Student: The target is small ribosomal subunit protein uS10: MIGKERIRIRLKAYDYRVLDQSTGEIVDTARRTGAQIAGPIPLPTVKNKYCVLRSPHVDKKSREAFEIRTHKRLLDILEPTQQTVDALMKLDLPAGVDVEIKAFGKEHK

The starting nanobody, numbered sequentially along its chain, is: DVQLVESGGGLVQAGGSLRLSCAASGFTVYDYITYWGRQAPGKGREWVSGILPFADFTAYASSVKGRFTISRDNAKNTLYLQMNNLKPEDTALYYCAKARDGRPREDDYWGQGTQVTVSS

Predicted starting complex, target first:
Amino acid sequence: MIGKERIRIRLKAYDYRVLDQSTGEIVDTARRTGAQIAGPIPLPTVKNKYCVLRSPHVDKKSREAFEIRTHKRLLDILEPTQQTVDALMKLDLPAGVDVEIKAFGKEHK
Amino acid sequence: DVQLVESGGGLVQAGGSLRLSCAASGFTVYDYITYWGRQAPGKGREWVSGILPFADFTAYASSVKGRFTISRDNAKNTLYLQMNNLKPEDTALYYCAKARDGRPREDDYWGQGTQVTVSS
Repeated sequence: MIGKERIRIRLKAYDYRVLDQSTGEIVDTARRTGAQIAGPIPLPTVKNKYCVLRSPHVDKKSREAFEIRTHKRLLDILEPTQQTVDALMKLDLPAGVDVEIKAFGKEHK
Repeated sequence: DVQLVESGGGLVQAGGSLRLSCAASGFTVYDYITYWGRQAPGKGREWVSGILPFADFTAYASSVKGRFTISRDNAKNTLYLQMNNLKPEDTALYYCAKARDGRPREDDYWGQGTQVTVSS
């Protein structure tokens, strides 16, 4: 029928260089297996600020604040083939890249 | 707590069939990548089959494609592996697993496994 089946992939990492390399590997895998790609697009970076009290002998003004940035990318694999799904489940991505996968349009009635 | 309890293993003759079940608790099977792996004696773990969240996209290792079928029953929160045309090479401890994120990893949650033995 019409290509309503898709796999949405959200990637997150602290290192945007590793993130973009991993995103590229997913794009290449999808194209190599005959699927189409929408994206990848950058999503807003999430900044988490932490405030930590140091050892018991340290006064209040010795608090430290940390900021951790989480970079994100979003892409859709359109009309994935069986080879596409097989390859995605086996894809070896570096440590430090977190992947969230949601699939659409393949339901039983 | 995340728990995965496999069942349905046993001894079967080559060419036979078995259906493995994985009862899950502590999470919703539909919302995560869940998969079957196996480990033969003296060998490392081998990924066998997986299913994606929110839709029935399935994936298979080449050694089992066409013979094994993964499925899930969301109402029972249970993952299944239908194994047909079994071969002695399929002898292994079979376990189900829940991915911690969007892909299978070594530090995922695993069940204790169920033994499948295929005799000639």

Tutor: Every structure and outcome here is a computed prediction, with no binding measurements behind it.

Student: The binder's F57, in CDR2, rests against target E5, I7, P80, V85, A103 and K106. Say what F57L does to the interaction.

Tutor: It is predicted to loosen it greatly, so F57 stays. The variant cannot be placed reliably on the target. Leucine is still hydrophobic, but may be too small to cover the patch a flat ring spans.

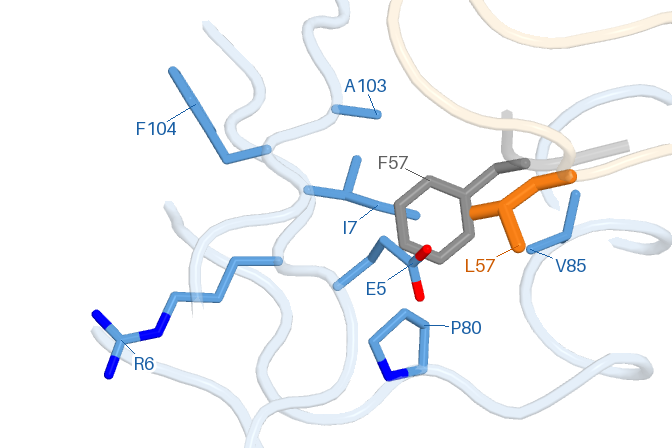
F57L is shown near target I7, P80, V85 and A103, with the old side chain gray, the new one orange and target residues blue. Only one of the repeated predictions is pictured each time, with dashes for its possible hydrogen bonds; only those that persist from model to model count as bonds in the text.

Student: In CDR3, D101 sits near the target's D98, another negative charge. Can you tell me whether D101F damages the interface?

Tutor: No, predicted binding benefits, and this becomes the best design so far. The ring nestles among target I9, I26, L88, L91, L93, V99 and I101, probably replacing charge repulsion with hydrophobic burial.

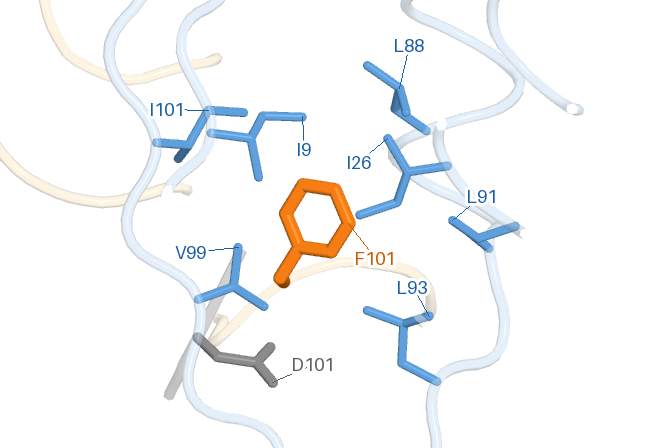
D101F is shown among target I9, I26, L88, L93 and V99, with the old binder laid onto the new pose.

Student: CDR2's F54 leans on target K102. Does the binder bind better with F54G?

Tutor: Yes, better in the prediction, and the swap is kept. Glycine only grazes target K102, A103 and E107, but binder A55 gains a backbone-to-backbone hydrogen bond with target A103. Losing the ring may let the loop settle into that pairing.

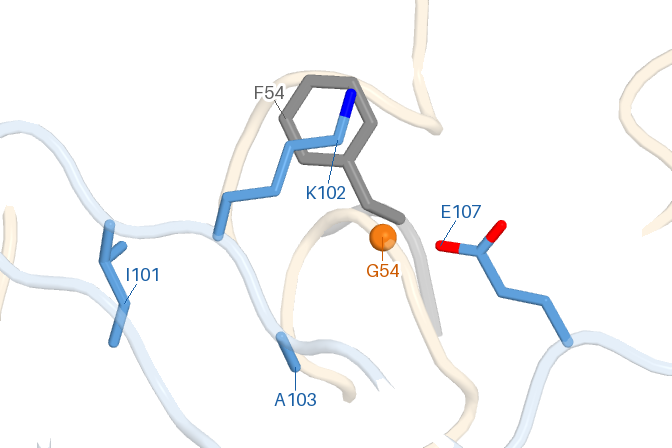
F54G is shown beside target I101, K102, A103 and E107.

Student: Binder F57 now touches target E5, P80, V85, A103 and K106, while CDR3's G102 skims target L88 through L91. What does F57R+G102Y do to the interaction?

Tutor: It loosens the modelled interaction sharply, and both swaps are dropped. Arginine forms a salt bridge with target E5 and a hydrogen bond to P80's backbone; tyrosine meets target V85, L88, M89 and I101. But the binder shifts, and its L52 and P53 lose packing. The new contacts may come at the cost of CDR2's fit, though neither swap can be blamed alone.

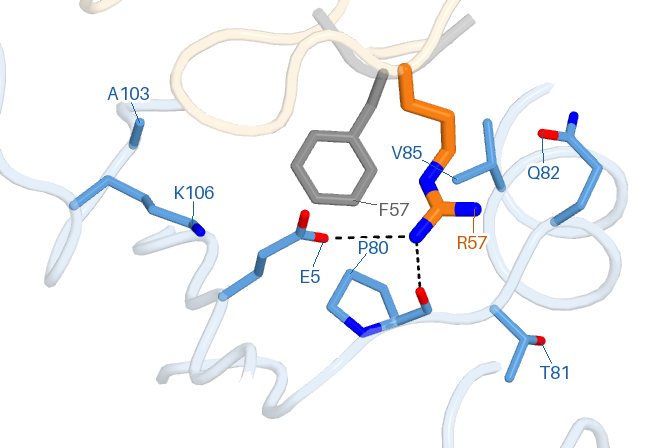
F57R is shown near target E5, P80, V85 and K106.

Student: CDR3's R103 touches target K90, forms a salt bridge with D92, and pairs backbones with M89 and L91. Does replacing it along with the binder's F57 ring, in F57D+R103H, damage the interface?

Tutor: Yes, predicted binding suffers badly, so neither is kept. Histidine retains the backbone bonds and touches target D92 without the salt bridge. Aspartate touches target V85 but lies near the negative E5. Either change could contribute.

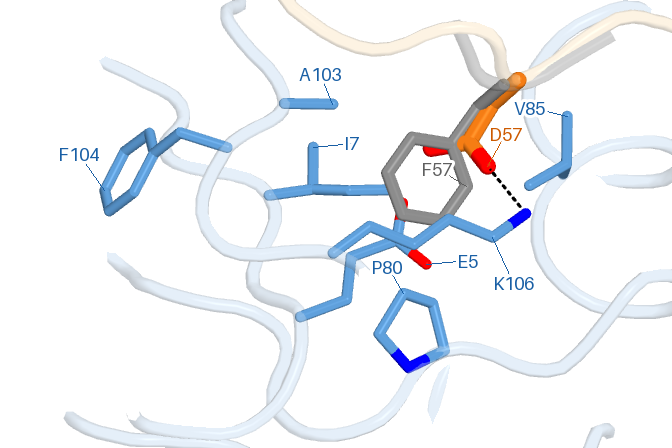
F57D is shown near target E5, I7, P80 and V85.

Student: CDR2's A59 lies against D86 and M89 on a target helix. Is binding better with A59Q?

Tutor: No, it is predicted to be worse, and alanine stays. Glutamine touches target V85 instead, while binder A55 and F57 lose target K106. A polar amide may sit poorly beside the helix's hydrophobic side chains.

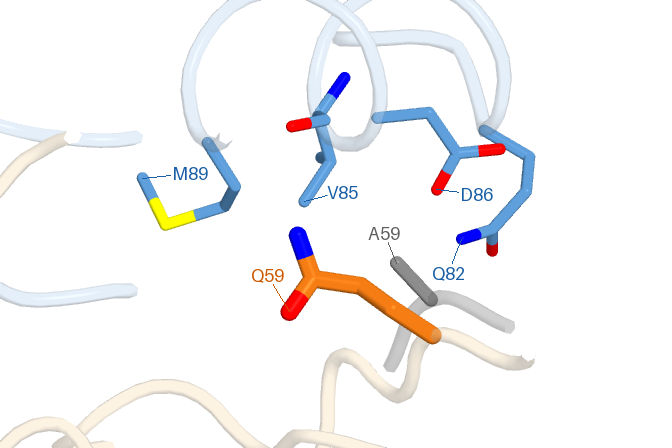
A59Q is shown with target Q82, V85, D86 and M89.

Student: What does F57D alone do, replacing the ring that lies across target E5, P80, V85, A103 and K106?

Tutor: It greatly loosens the predicted interaction and is set aside. Of those target contacts, aspartate keeps only V85, and a new salt bridge from binder D31 to target K102 does not compensate. So this swap is harmful even without R103H, probably because a small charged group cannot replace the ring's broad packing.

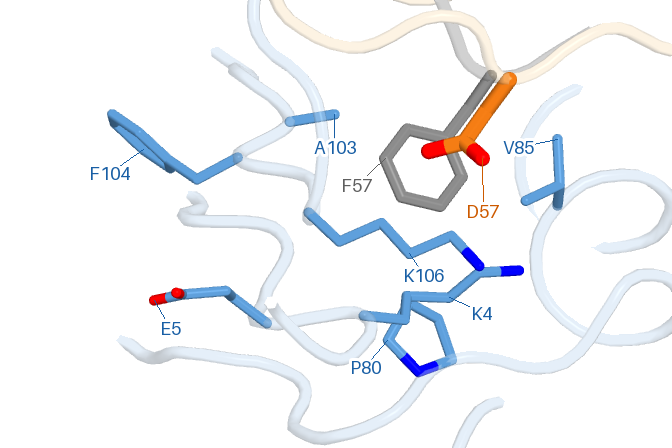
F57D is shown with target E5, P80, V85, A103 and K106.

Student: Binder F101 sits in the hydrophobic cluster around target L88, L91, L93 and V99. Would F101R damage the interface?

Tutor: Yes, binding is expected to suffer, so phenylalanine remains. Arginine only brushes target P94, A95, V97 and V99. With both aspartate and arginine faring worse than phenylalanine, this spot seems to favor a hydrophobic group over either charge.

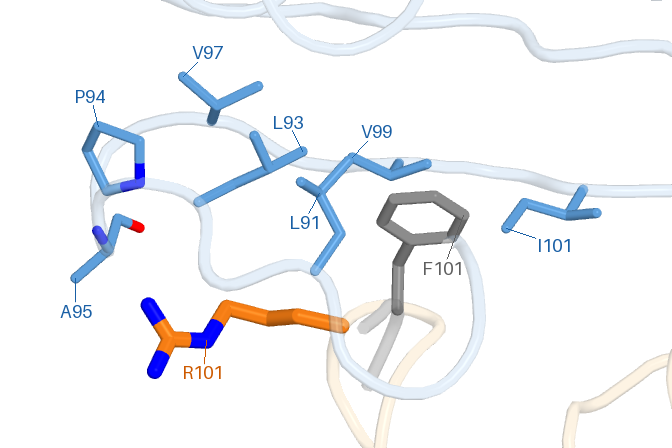
F101R is shown near target L93, P94, A95, V97 and V99.

Student: Back at binder A59, against target D86 and M89, does A59M improve binding?

Tutor: No, predicted binding is about the same, and the best design so far keeps alanine. Methionine touches target V85 and M89, while binder F57 gains target I7 but loses A103 and K106. A flexible, nonpolar chain seems tolerated, with gains and losses perhaps cancelling.

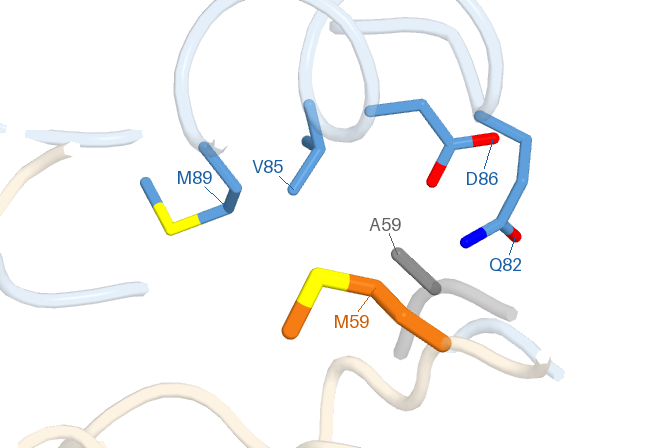
A59M is shown beside target Q82, V85, D86 and M89.

Student: CDR2's T58 makes a backbone hydrogen bond to target Q82, and binder G102 hardly reaches target L88 through L91. Say what T58H+G102L does.

Tutor: It tightens the predicted interaction, and both swaps carry forward. Histidine keeps the same backbone bond. Leucine settles against target L91, L93, V99 and I101, while binder F101 loses target I26. Added hydrophobic packing is a plausible reason, but this round does not separate the two swaps.

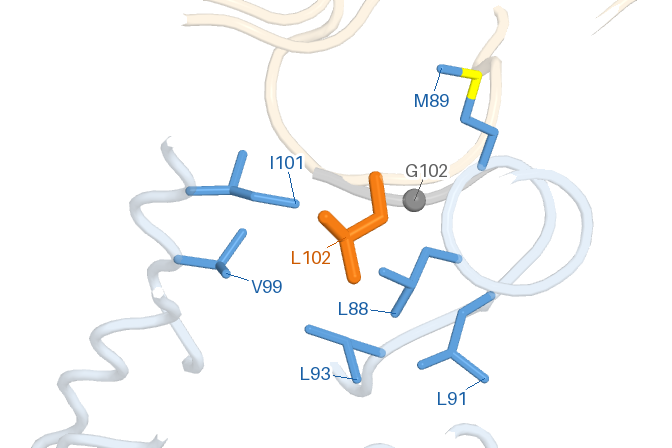
G102L is shown among target L91, L93, V99 and I101.

Student: In CDR1, D31 makes only glancing contact with target I101 and K102. Can you tell me whether D31M damages the interface?

Tutor: Yes, predicted binding suffers severely, and D31 stays. No dependable bound arrangement emerges. Aspartate's attraction to target K102 might matter, but such light contacts do not explain so large a loss.

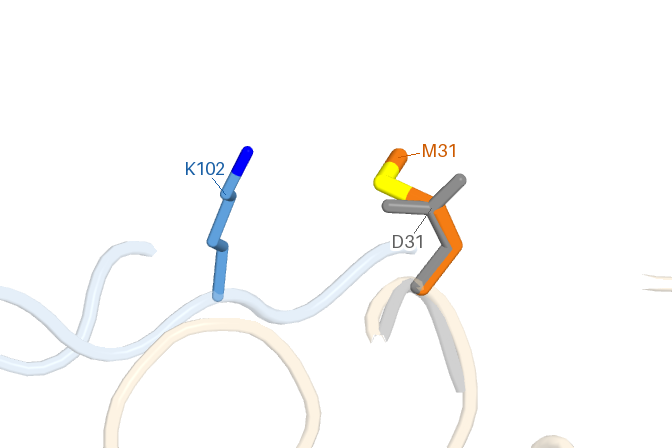
D31M is shown near target K102, with the variant laid onto the earlier design's pose.

Student: Binder A59 now rests only on target D86. Does the binder bind better with A59Y?

Tutor: No, far worse in the prediction, so it is dropped. Tyrosine reaches target V85 and M89, but the binder moves: its H58 loses the bond to target Q82, and its L102 leaves target L91. Unlike flexible methionine, the rigid ring may be unable to fit without displacing its neighbors.

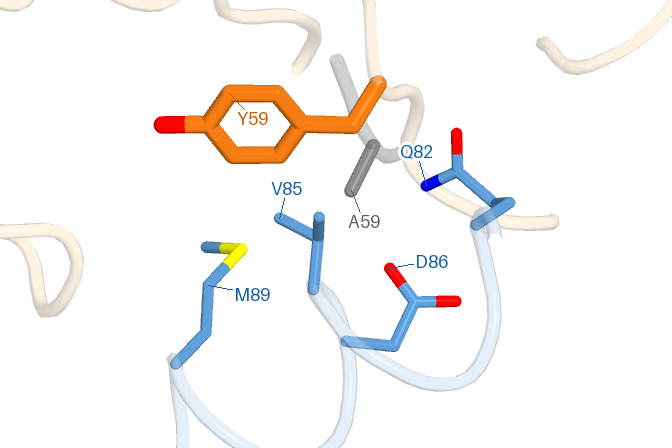
A59Y is shown against target Q82, V85, D86 and M89.

Student: Binder F57 still covers target E5, P80, V85, A103 and K106, and binder R103 lies along target K90 through D92. What does F57W+R103I do?

Tutor: It loosens the computed interaction a great deal, and neither swap stays. Tryptophan keeps target P80 and V85 but trades the rest for T81 and Q82. Isoleucine touches target L91 and D92, with neither the backbone bond nor the salt bridge. An oversized ring, the lost polar bonds or both could be responsible.

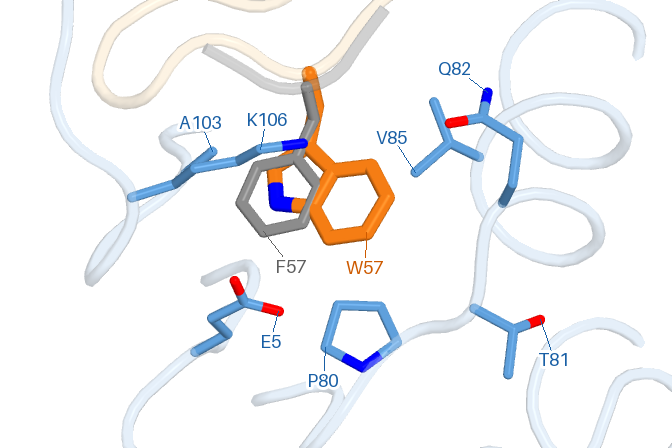
F57W is shown near target P80, T81, Q82 and V85.

Student: CDR2's P53 touches I101 on a target strand and pairs its backbone with A103 there. Does P53V damage the interface?

Tutor: Yes, binding is predicted to suffer heavily, so proline stays. The variant's placement is too uncertain to read contacts from. Proline's constrained backbone may hold the loop in shape for meeting that strand.

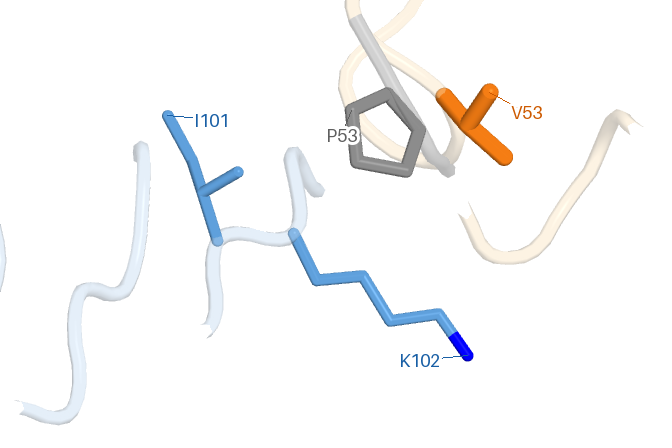
P53V is shown near target I101 and K102, with the variant laid onto the earlier design's pose.

Student: At binder A59 again, next to target D86, is binding better with A59N?

Tutor: No, it is expected to be much worse, and alanine remains. There is no trustworthy pose to inspect, but the result fits glutamine's in suggesting that amides suit this helix face poorly.

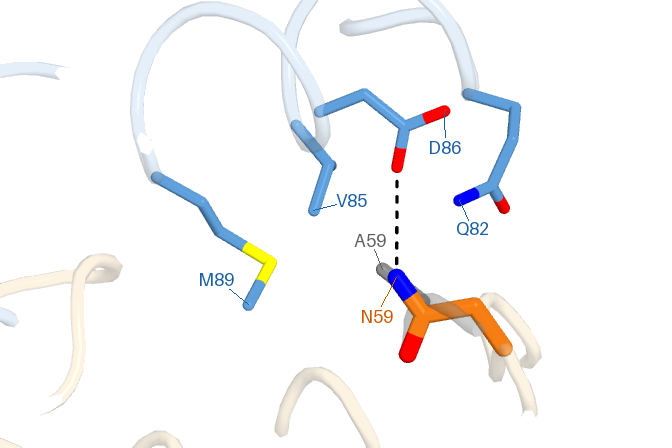
A59N is shown with target Q82, V85, D86 and M89.

Student: Binder P53 holds its contact with target I101 and its backbone bond to A103. Say what P53I does to the interaction.

Tutor: It is predicted to loosen it greatly and is not kept. The binder shifts, putting isoleucine against target E5, I7, P80 and A103, while binder L52 loses target I7, M89 and A103. As with valine, hydrophobicity seems no substitute for proline's shape.

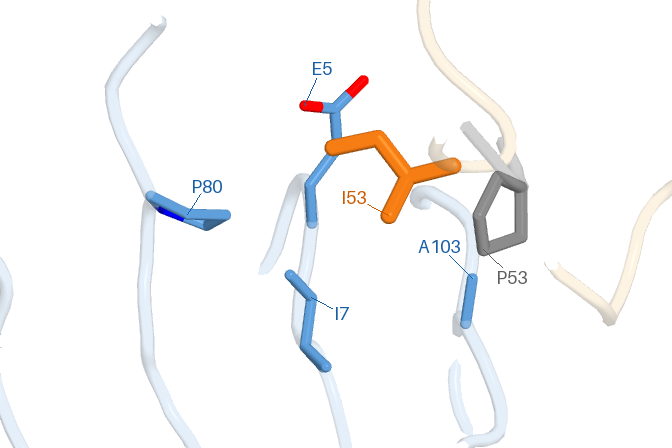
P53I is shown near target E5, I7, P80 and A103, with the old binder laid onto the new pose.

Student: Which design comes out best overall?

Tutor: The one carrying F54G+T58H+D101F+G102L, predicted to bind far better than the start: DVQLVESGGGLVQAGGSLRLSCAASGFTVYDYITYWGRQAPGKGREWVSGILPGADFHAYASSVKGRFTISRDNAKNTLYLQMNNLKPEDTALYYCAKARFLRPREDDYWGQGTQVTVSS

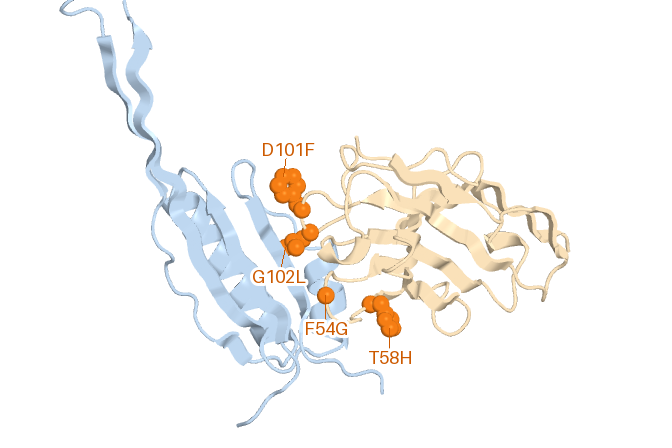
The whole final complex is shown with the target pale blue, the binder pale orange and the side chains that differ from the start as orange spheres.

Student: So what does this target want from a binder?

Tutor: In CDR3, the predictions favor hydrophobic residues at 101 and 102, facing the target's patch of L91, L93, V99 and I101. In the final design, binder L102 covers that patch while F101 touches only target V99. Beside them, binder R103 supplies a salt bridge to target D92, though it is never changed alone.

In CDR2, they favor phenylalanine at 57, proline at 53 and glycine over a ring at 54, with the loop's backbone bonding to target A103. Binder position 59 does best with alanine or methionine, and histidine at 58 preserves the backbone bond to target Q82. They argue against a charge at binder 101, a smaller or charged residue at 57, branched replacements for P53, amides or tyrosine at 59, and methionine in place of D31.